A nanobody against a DUF2591 domain-containing protein

An aspartate on one of the target's helices marks this site, with a glutamate a turn away and a hydrophobic patch nearby. The target is a DUF2591 domain-containing protein from Gammaproteobacteria, possibly a single domain of it, and the binder is a nanobody. All structures and binding effects here come from computation, not measurement.

Target sequence: MNVATLEGKELDYWMYKHACEVLENNGTKEEFESGYADGRFHFCEDKALLPDLLETYTINLQRLAGEWLASTSGHSYYADSPLVAANRLVIALRFGSNVEE

Starting binder: QVQLQESGGGLVQAGGSLRLSCAASERTLDDNAMGWFRQAPGREREFLAQILWSSGRTYYAESVKDRTTISRDNAKNTVYLEMNNLNADDTGIYFCAARLVFLSRGPEGYAYWGQGTQVTVSS

Predicted complex (target, then binder):
Amino acid sequence: MNVATLEGKELDYWMYKHACEVLENNGTKEEFESGYADGRFHFCEDKALLPDLLETYTINLQRLAGEWLASTSGHSYYADSPLVAANRLVIALRFGSNVEE
Amino acid sequence: QVQLQESGGGLVQAGGSLRLSCAASERTLDDNAMGWFRQAPGREREFLAQILWSSGRTYYAESVKDRTTISRDNAKNTVYLEMNNLNADDTGIYFCAARLVFLSRGPEGYAYWGQGTQVTVSS
């Protein structure tokens, strides 16, 4: 799946997988689904996270043609939301431009 | 996994200061924010301060920002909390915690917690 198309629950799932790798945790899809149903792991909706993401990953944001461009180190991703654009970029930095289960 | 150990708690006179330390295990903290929380008897855990490990950028709860400092020492893998002008309402258990920066800033987003250190403010 192309990272440029990830959004909503699918993007949240890949953010969860990234977290599991950093924490050295064998989190499962079942654990994600259960937590998501309980209101956890909604990373794409929590705009309060954006400043921390930008600072940690040295992300530049630009408003272009009604969309948001997130970029760093020669990589960039667009989205309708700045947080989605930044999260796509973070996933691509970790997993590359295409992801599969 | 990150292991966290707080120290520096104890009895403090009203008007005094606390200085707490939190040693983290030897894991990479680059994706982390480190935070301090406290819990008074009968109350919910309260956010005090956060520091982004990578940049050192800090955030403070409004209620304590005037008298509180969070800092870190990269070489020692340690986070510090200093709070001045203490009063009885500052009595409680103080916790160090770590979260990934793409997780919620609330307690539910902090994946790792220390056991806490008791601070008691006497008048």

Numbering is sequential along each chain, with no antibody scheme. That aspartate, target D52, initially forms salt bridges with binder R99 and R105, while binder L100, V101, F102 and L103 in CDR3 supply hydrophobic contacts. All mutations are in the binder. Each variant is built on and compared with the reference, the best design so far.

1. Rate S54->M + F102->L + S104->T for predicted binding: helps, hurts, or neutral? Prediction: Hurts, badly. Binder F102 lies against target M15, H18 and A19, while both serines only graze the target. Losing the ring may cost packing, but the variant cannot be placed reliably, so the cause stays open.

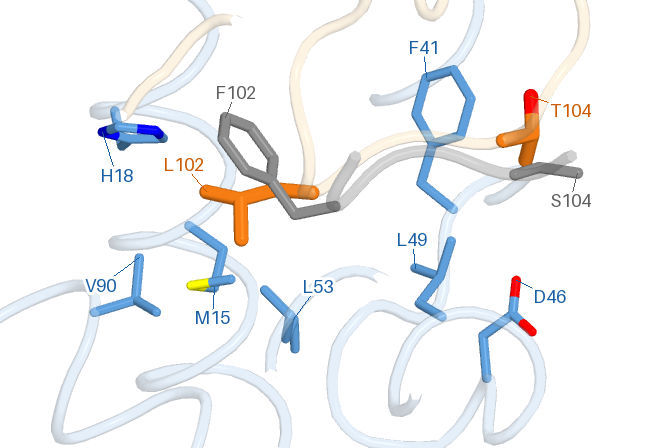
F102->L + S104->T near target M15, H18, D46 and L49, with old side chains gray, new ones orange and target residues blue. Throughout, dashed lines are the polar contacts of just the one model drawn; some don't hold up in repeat predictions, and the text doesn't count them.

2. Is D31->L + N32->P + M34->L bad news for predicted binding? Prediction: Yes, it is bad news. Binder D31 hydrogen-bonds to target Y57, and the other two residues make no lasting contact. No dependable complex emerges. Proline might distort CDR1, though its effect is not isolated.

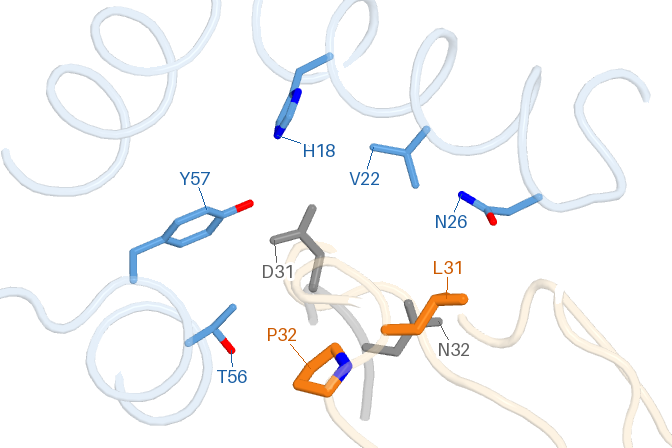
D31->L + N32->P near target V22, T56 and Y57.

3. What is the expected effect of R57->N + L100->M + S104->R? Prediction: Expected to diminish binding greatly. Asparagine cannot reproduce binder R57's salt bridge to target E55, and methionine reshapes the side chain resting on target A19, V22 and L23. Either could matter, as could the added arginine, but the new contacts are uncertain.

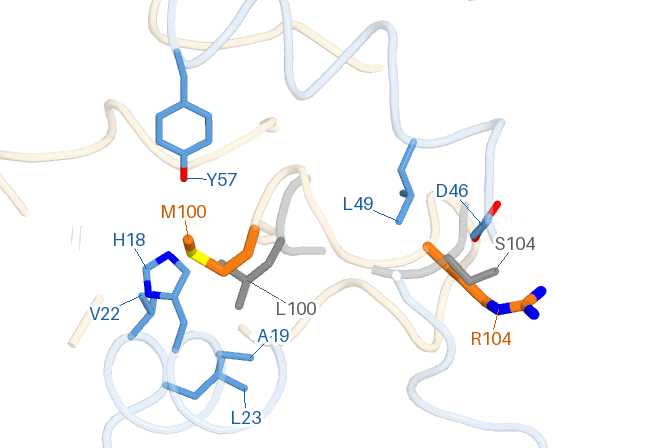
L100->M + S104->R near target A19, V22, L23 and D46.

4. What does S55->F + L103->V + S104->T do to predicted affinity? Prediction: Nothing meaningful, so the reference stays. Binder F55 still touches target E55 but lacks serine's hydrogen bond. Binder V103 keeps the contact with target F43, and T104 remains at the fringe of target D46 and L49. A steady total may hide offsetting effects.

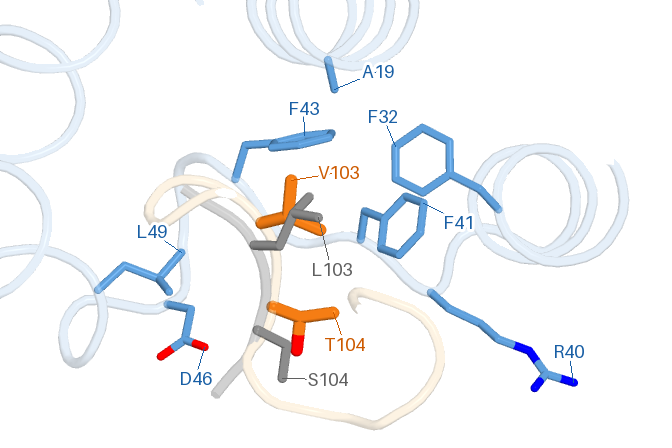
L103->V + S104->T near target F43, D46 and L49.

5. Is predicted binding lower or higher after D31->Y + F102->I + Y112->W? Prediction: Neither; essentially the same, and nothing is kept. Binder Y31 trades a hydrogen bond to target Y57 for packing against V22 and Y57. Binder I102 retains target M15 and A19 and exchanges H18 for F43. Binder W112 touches target L23 without tyrosine's bond to its backbone. Neither lost hydrogen bond appears indispensable.

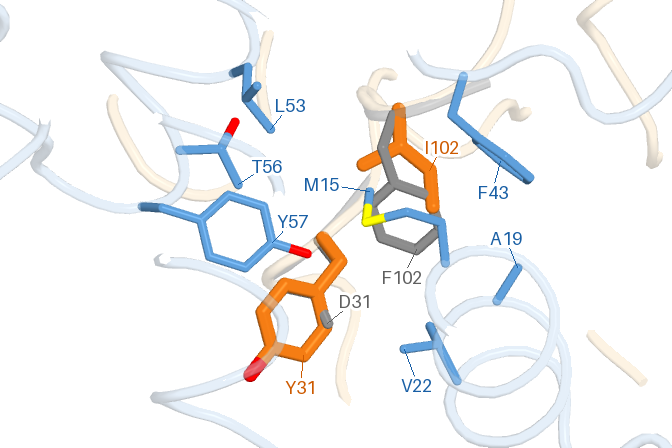
F102->I + D31->Y near target M15, A19, V22, F43 and Y57.

6. Is L100->F + S104->D + R105->F expected to be affinity-enhancing or affinity-reducing? Prediction: Expected to be strongly reducing. Binder R105's salt bridge to target D52 goes, an acid arrives near target D46, and a ring replaces the leucine against target A19, V22 and L23. Repulsion and crowding are plausible, but there is no trustworthy structure to confirm them.

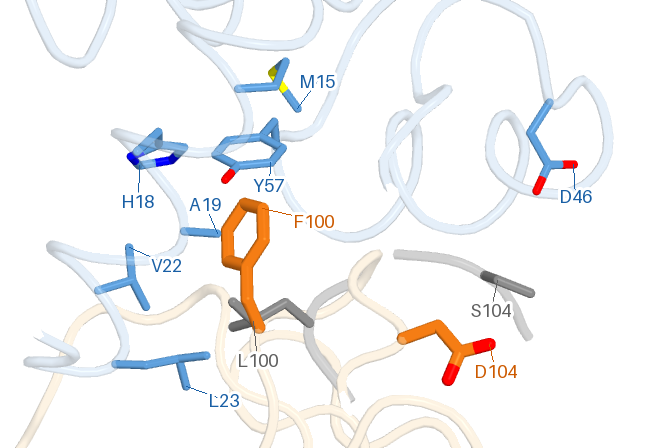
L100->F + S104->D near target A19, V22, L23 and D46.

7. Rate Q50->M + R99->N + Y112->E for predicted binding: helps, hurts, or neutral? Prediction: Hurts severely. Binder R99 pairs with target D52, which binder Q50 just brushes, and binder Y112 leans on target L23. The variant finds no clear placement. Removing a positive charge beside one acid and putting glutamate beside a leucine could both contribute.

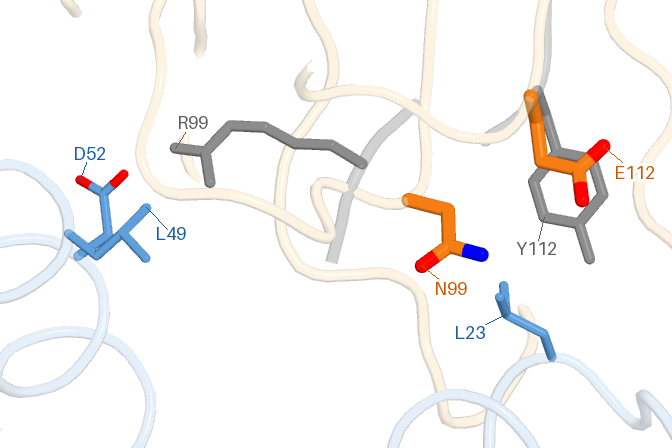
R99->N + Y112->E overlaid on the reference pose, near target L23, L49 and D52.

8. Is S54->K + Y59->W + V101->T bad news for predicted binding? Prediction: Yes, very bad news. Of the three original residues, only binder V101 has firm contacts, with target D52 and T56. Threonine has a similar shape but carries a hydroxyl, which may be costly to bury. With the complex unresolved, the other mutations remain suspects too.

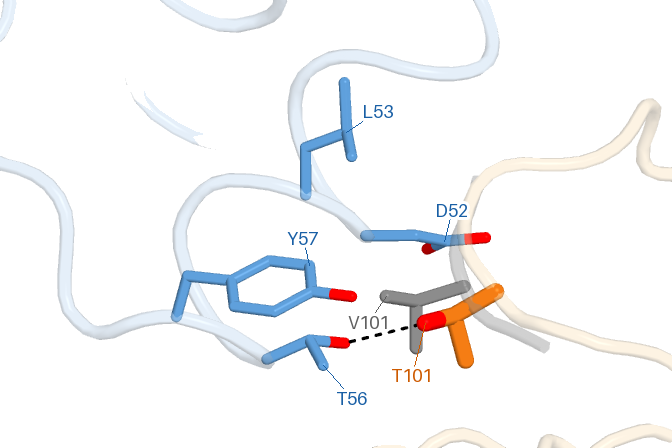
V101->T near target D52, L53, T56 and Y57.

9. What is the expected effect of L103->V alone? Prediction: Expected to enhance binding, and this variant becomes the reference. Binder residue 103 moves from target F43 to F32 and F41, while binder F102 takes up F43. The shorter side chain seems to let CDR3 settle better among these rings. In variant 4, the accompanying mutations may have masked the benefit.

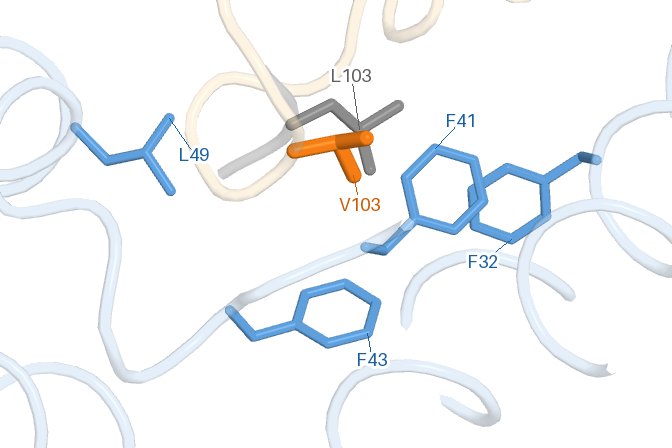
L103->V near target F32, F41 and F43.

10. What does Y59->R + G106->R + A111->V do to predicted affinity? Prediction: Raises it, and all three are carried forward. Binder V111 keeps alanine's contact with target L23 and backbone hydrogen bond to T28, and also reaches F32. Neither new arginine makes a steady contact. At target D52, binder Y59's hydrogen bond (present in the current reference) and R105's salt bridge disappear, while binder Q50 gains a hydrogen bond. Valine's extra packing is a plausible contributor, though not isolated.

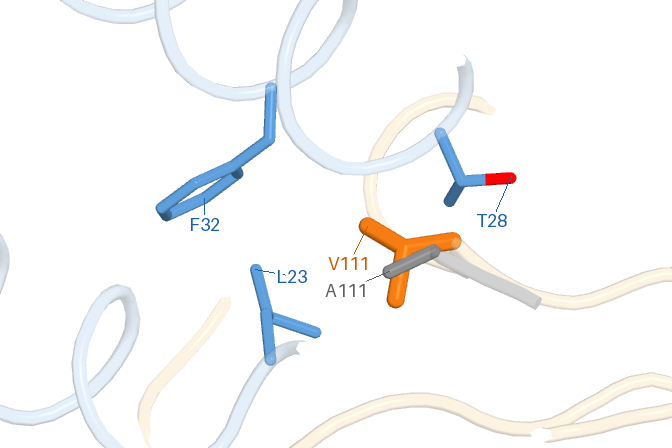
A111->V near target L23, T28 and F32.

11. Is predicted binding lower or higher after L100->N + S104->F + Y112->L? Prediction: Much lower. In the reference, binder L100 meets target A19 and V22, binder S104 now sits against target F41, and binder Y112 touches target L23. Polar asparagine may suit its nonpolar neighbours poorly, and phenylalanine may not fit where serine does. The variant's own contacts cannot be established.

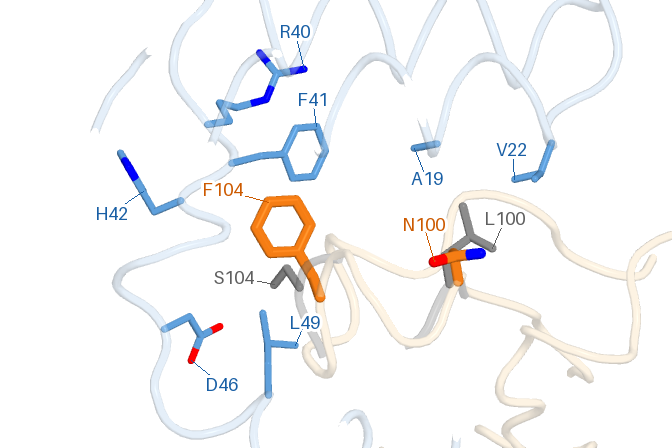
S104->F + L100->N overlaid on the reference pose, near target A19, V22 and F41.

12. Is D30->W + L100->N + S104->T expected to be affinity-enhancing or affinity-reducing? Prediction: Expected to be sharply reducing, with no reliable arrangement of the complex. Binder D30 only skims target T56, and S104->T was tolerated in variant 4. Suspicion therefore falls on removing binder L100 from target A19 and V22, a change shared with variant 11, although the tryptophan is not cleared.

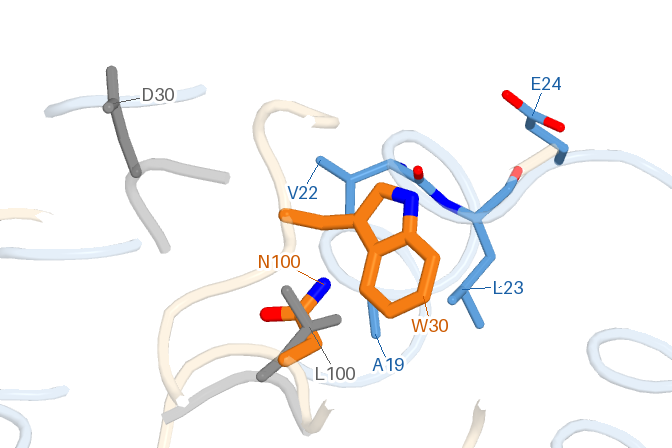
L100->N + D30->W overlaid on the reference pose, near target A19, V22 and L23.

13. Rate D31->A + F102->W + Y112->P for predicted binding: helps, hurts, or neutral? Prediction: Helps greatly, giving a new reference. Binder W102 keeps target M15, H18, A19 and F43, exchanges L53 for Y57, and hydrogen-bonds to the M15 backbone, something phenylalanine's ring cannot do. Binder A31 lets go of target Y57, but binder D30 takes over the hydrogen bond and binder L29 settles against target T56 and Y57. Binder P112 touches target N26 in place of L23. Tryptophan offers an appealing explanation, but the credit belongs to the set.

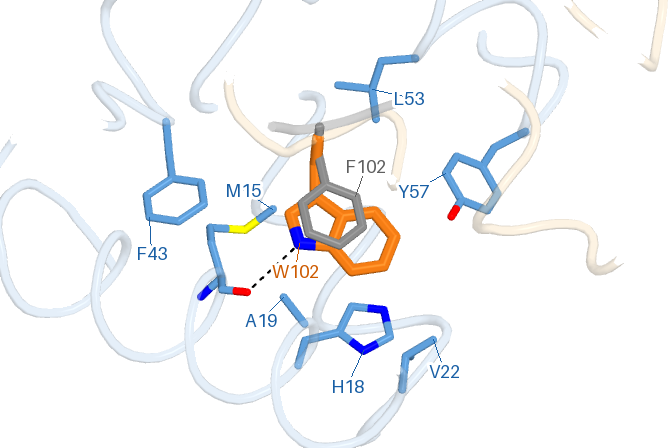
F102->W near target M15, H18, A19, F43 and Y57.

14. Is R105->D bad news for predicted binding? Prediction: Yes, it is bad news. Binder R105 by now only grazes target A48 and L49, but aspartate brings a negative charge close to target D46, which probably repels it. Binder D30's hydrogen bond to target Y57 and binder R45's salt bridge to target E31 also vanish. Charge can evidently matter even where contact is light.

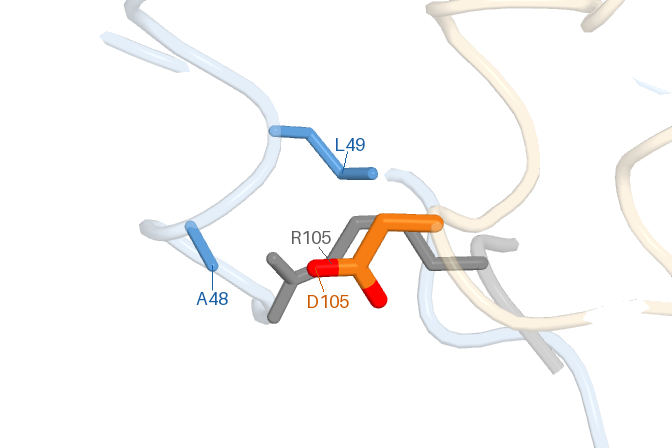
R105->D near target A48 and L49.

15. What is the expected effect of L52->G + S55->T + S104->K? Prediction: Expected to diminish binding heavily. Glycine removes the binder side chain lying across target D52 and E55. Threonine may disturb binder S55's hydrogen bonds to target E55, and lysine adds bulk beside target F41. No convincing complex is available to separate these possibilities.

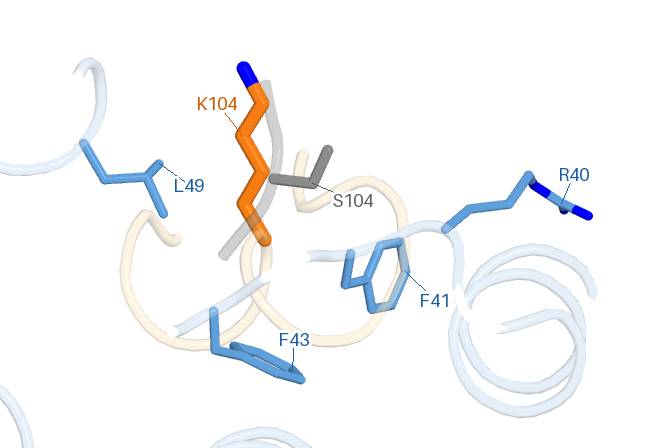
S104->K overlaid on the reference pose, near target R40, F41 and F43.

16. What does L52->F + S55->A + R57->N do to predicted affinity? Prediction: Lowers it steeply. All three binder positions face target E55, and R57 now forms salt bridges with both D52 and E55. The mutations remove that charge and a hydroxyl while enlarging the leucine. This probably undoes CDR2's fit to the acidic patch, though the resulting geometry is unknown.

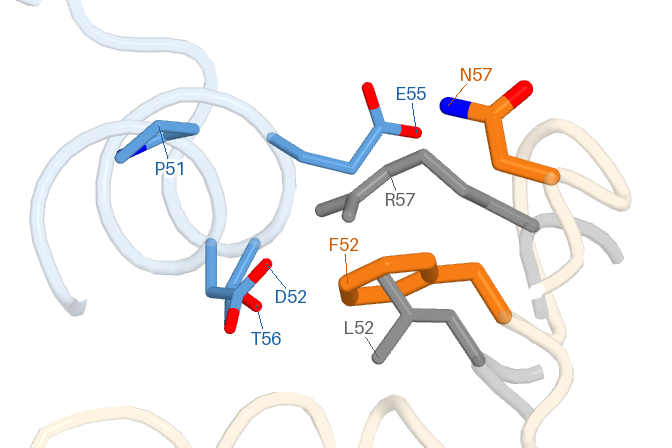
L52->F + R57->N near target D52, E55 and T56.

17. Is predicted binding lower or higher after R57->L? Prediction: Lower. Leucine still touches target E55 but cannot form arginine's salt bridges to D52 and E55, and binder S54 loses its hydrogen bond to target E55 as well. This single mutation suggests that positive charge matters here, consistent with both variants containing R57->N.

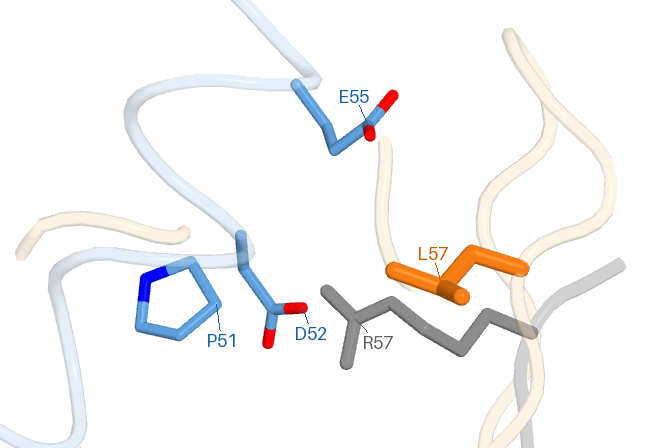
R57->L near target P51, D52 and E55.

18. Is V111->T expected to be affinity-enhancing or affinity-reducing? Prediction: Expected to be reducing. Binder V111 nestles among target L23, N26 and F32, whereas threonine keeps only L23. Binder R45 and E108 also lose contact with target E31. Since a hydroxyl merely replaces a methyl, this spot seems to prefer a nonpolar side chain.

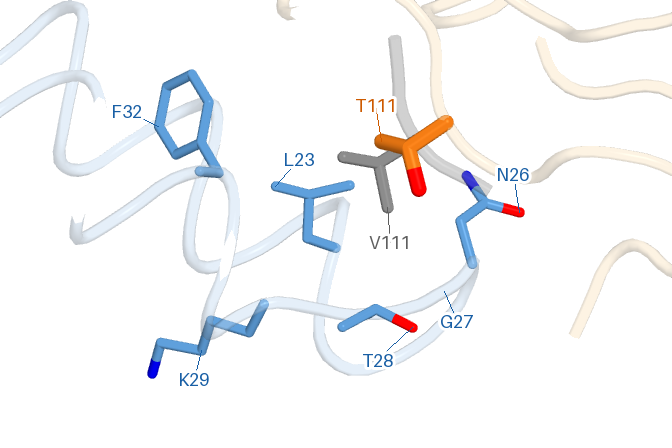
V111->T near target L23, N26 and F32.

The best design overall is variant 13, predicted to bind far better than the start, with a confidently modelled interface. It carries D31->A + Y59->R + F102->W + L103->V + G106->R + A111->V + Y112->P.

Final binder: QVQLQESGGGLVQAGGSLRLSCAASERTLDANAMGWFRQAPGREREFLAQILWSSGRTRYAESVKDRTTISRDNAKNTVYLEMNNLNADDTGIYFCAARLVWVSRRPEGYVPWGQGTQVTVSS

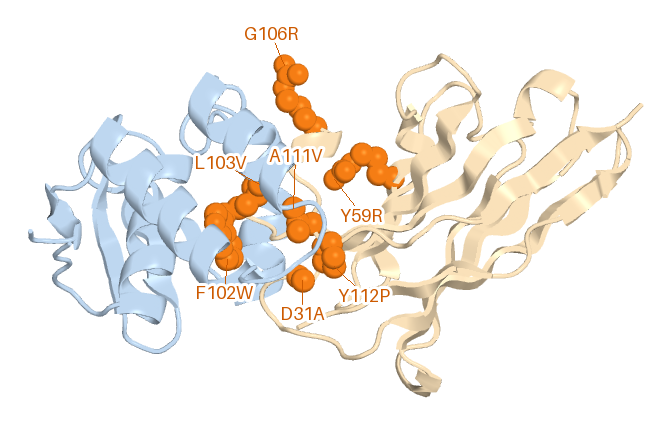
The final complex, with the target pale blue, the binder pale orange and side chains that differ from the start as orange spheres.

For this target, the predictions favor a hydrophobic CDR3 alongside polar and positive partners for the acidic patch. On the hydrophobic side, single mutations support valine at binder 103 and 111, both near target F32. The best design also has W102 against target M15, H18, A19, F43 and Y57, L100 against target A19, V22 and L23, and V101 against target T56 and its neighbours. Evidence for those three comes only from combined mutations.

At target D52 and E55, the predictions most clearly favor arginine at binder 57, accompanied by R99, the hydrogen-bonding Q50, S54 and S55, and the packing of L52. They argue against removing the charge at binder 57, placing an acid at 105, or making 111 polar. More tentatively, they discourage replacing binder L100 or putting a large or charged residue at 104, since every variant that does so is predicted to bind far worse.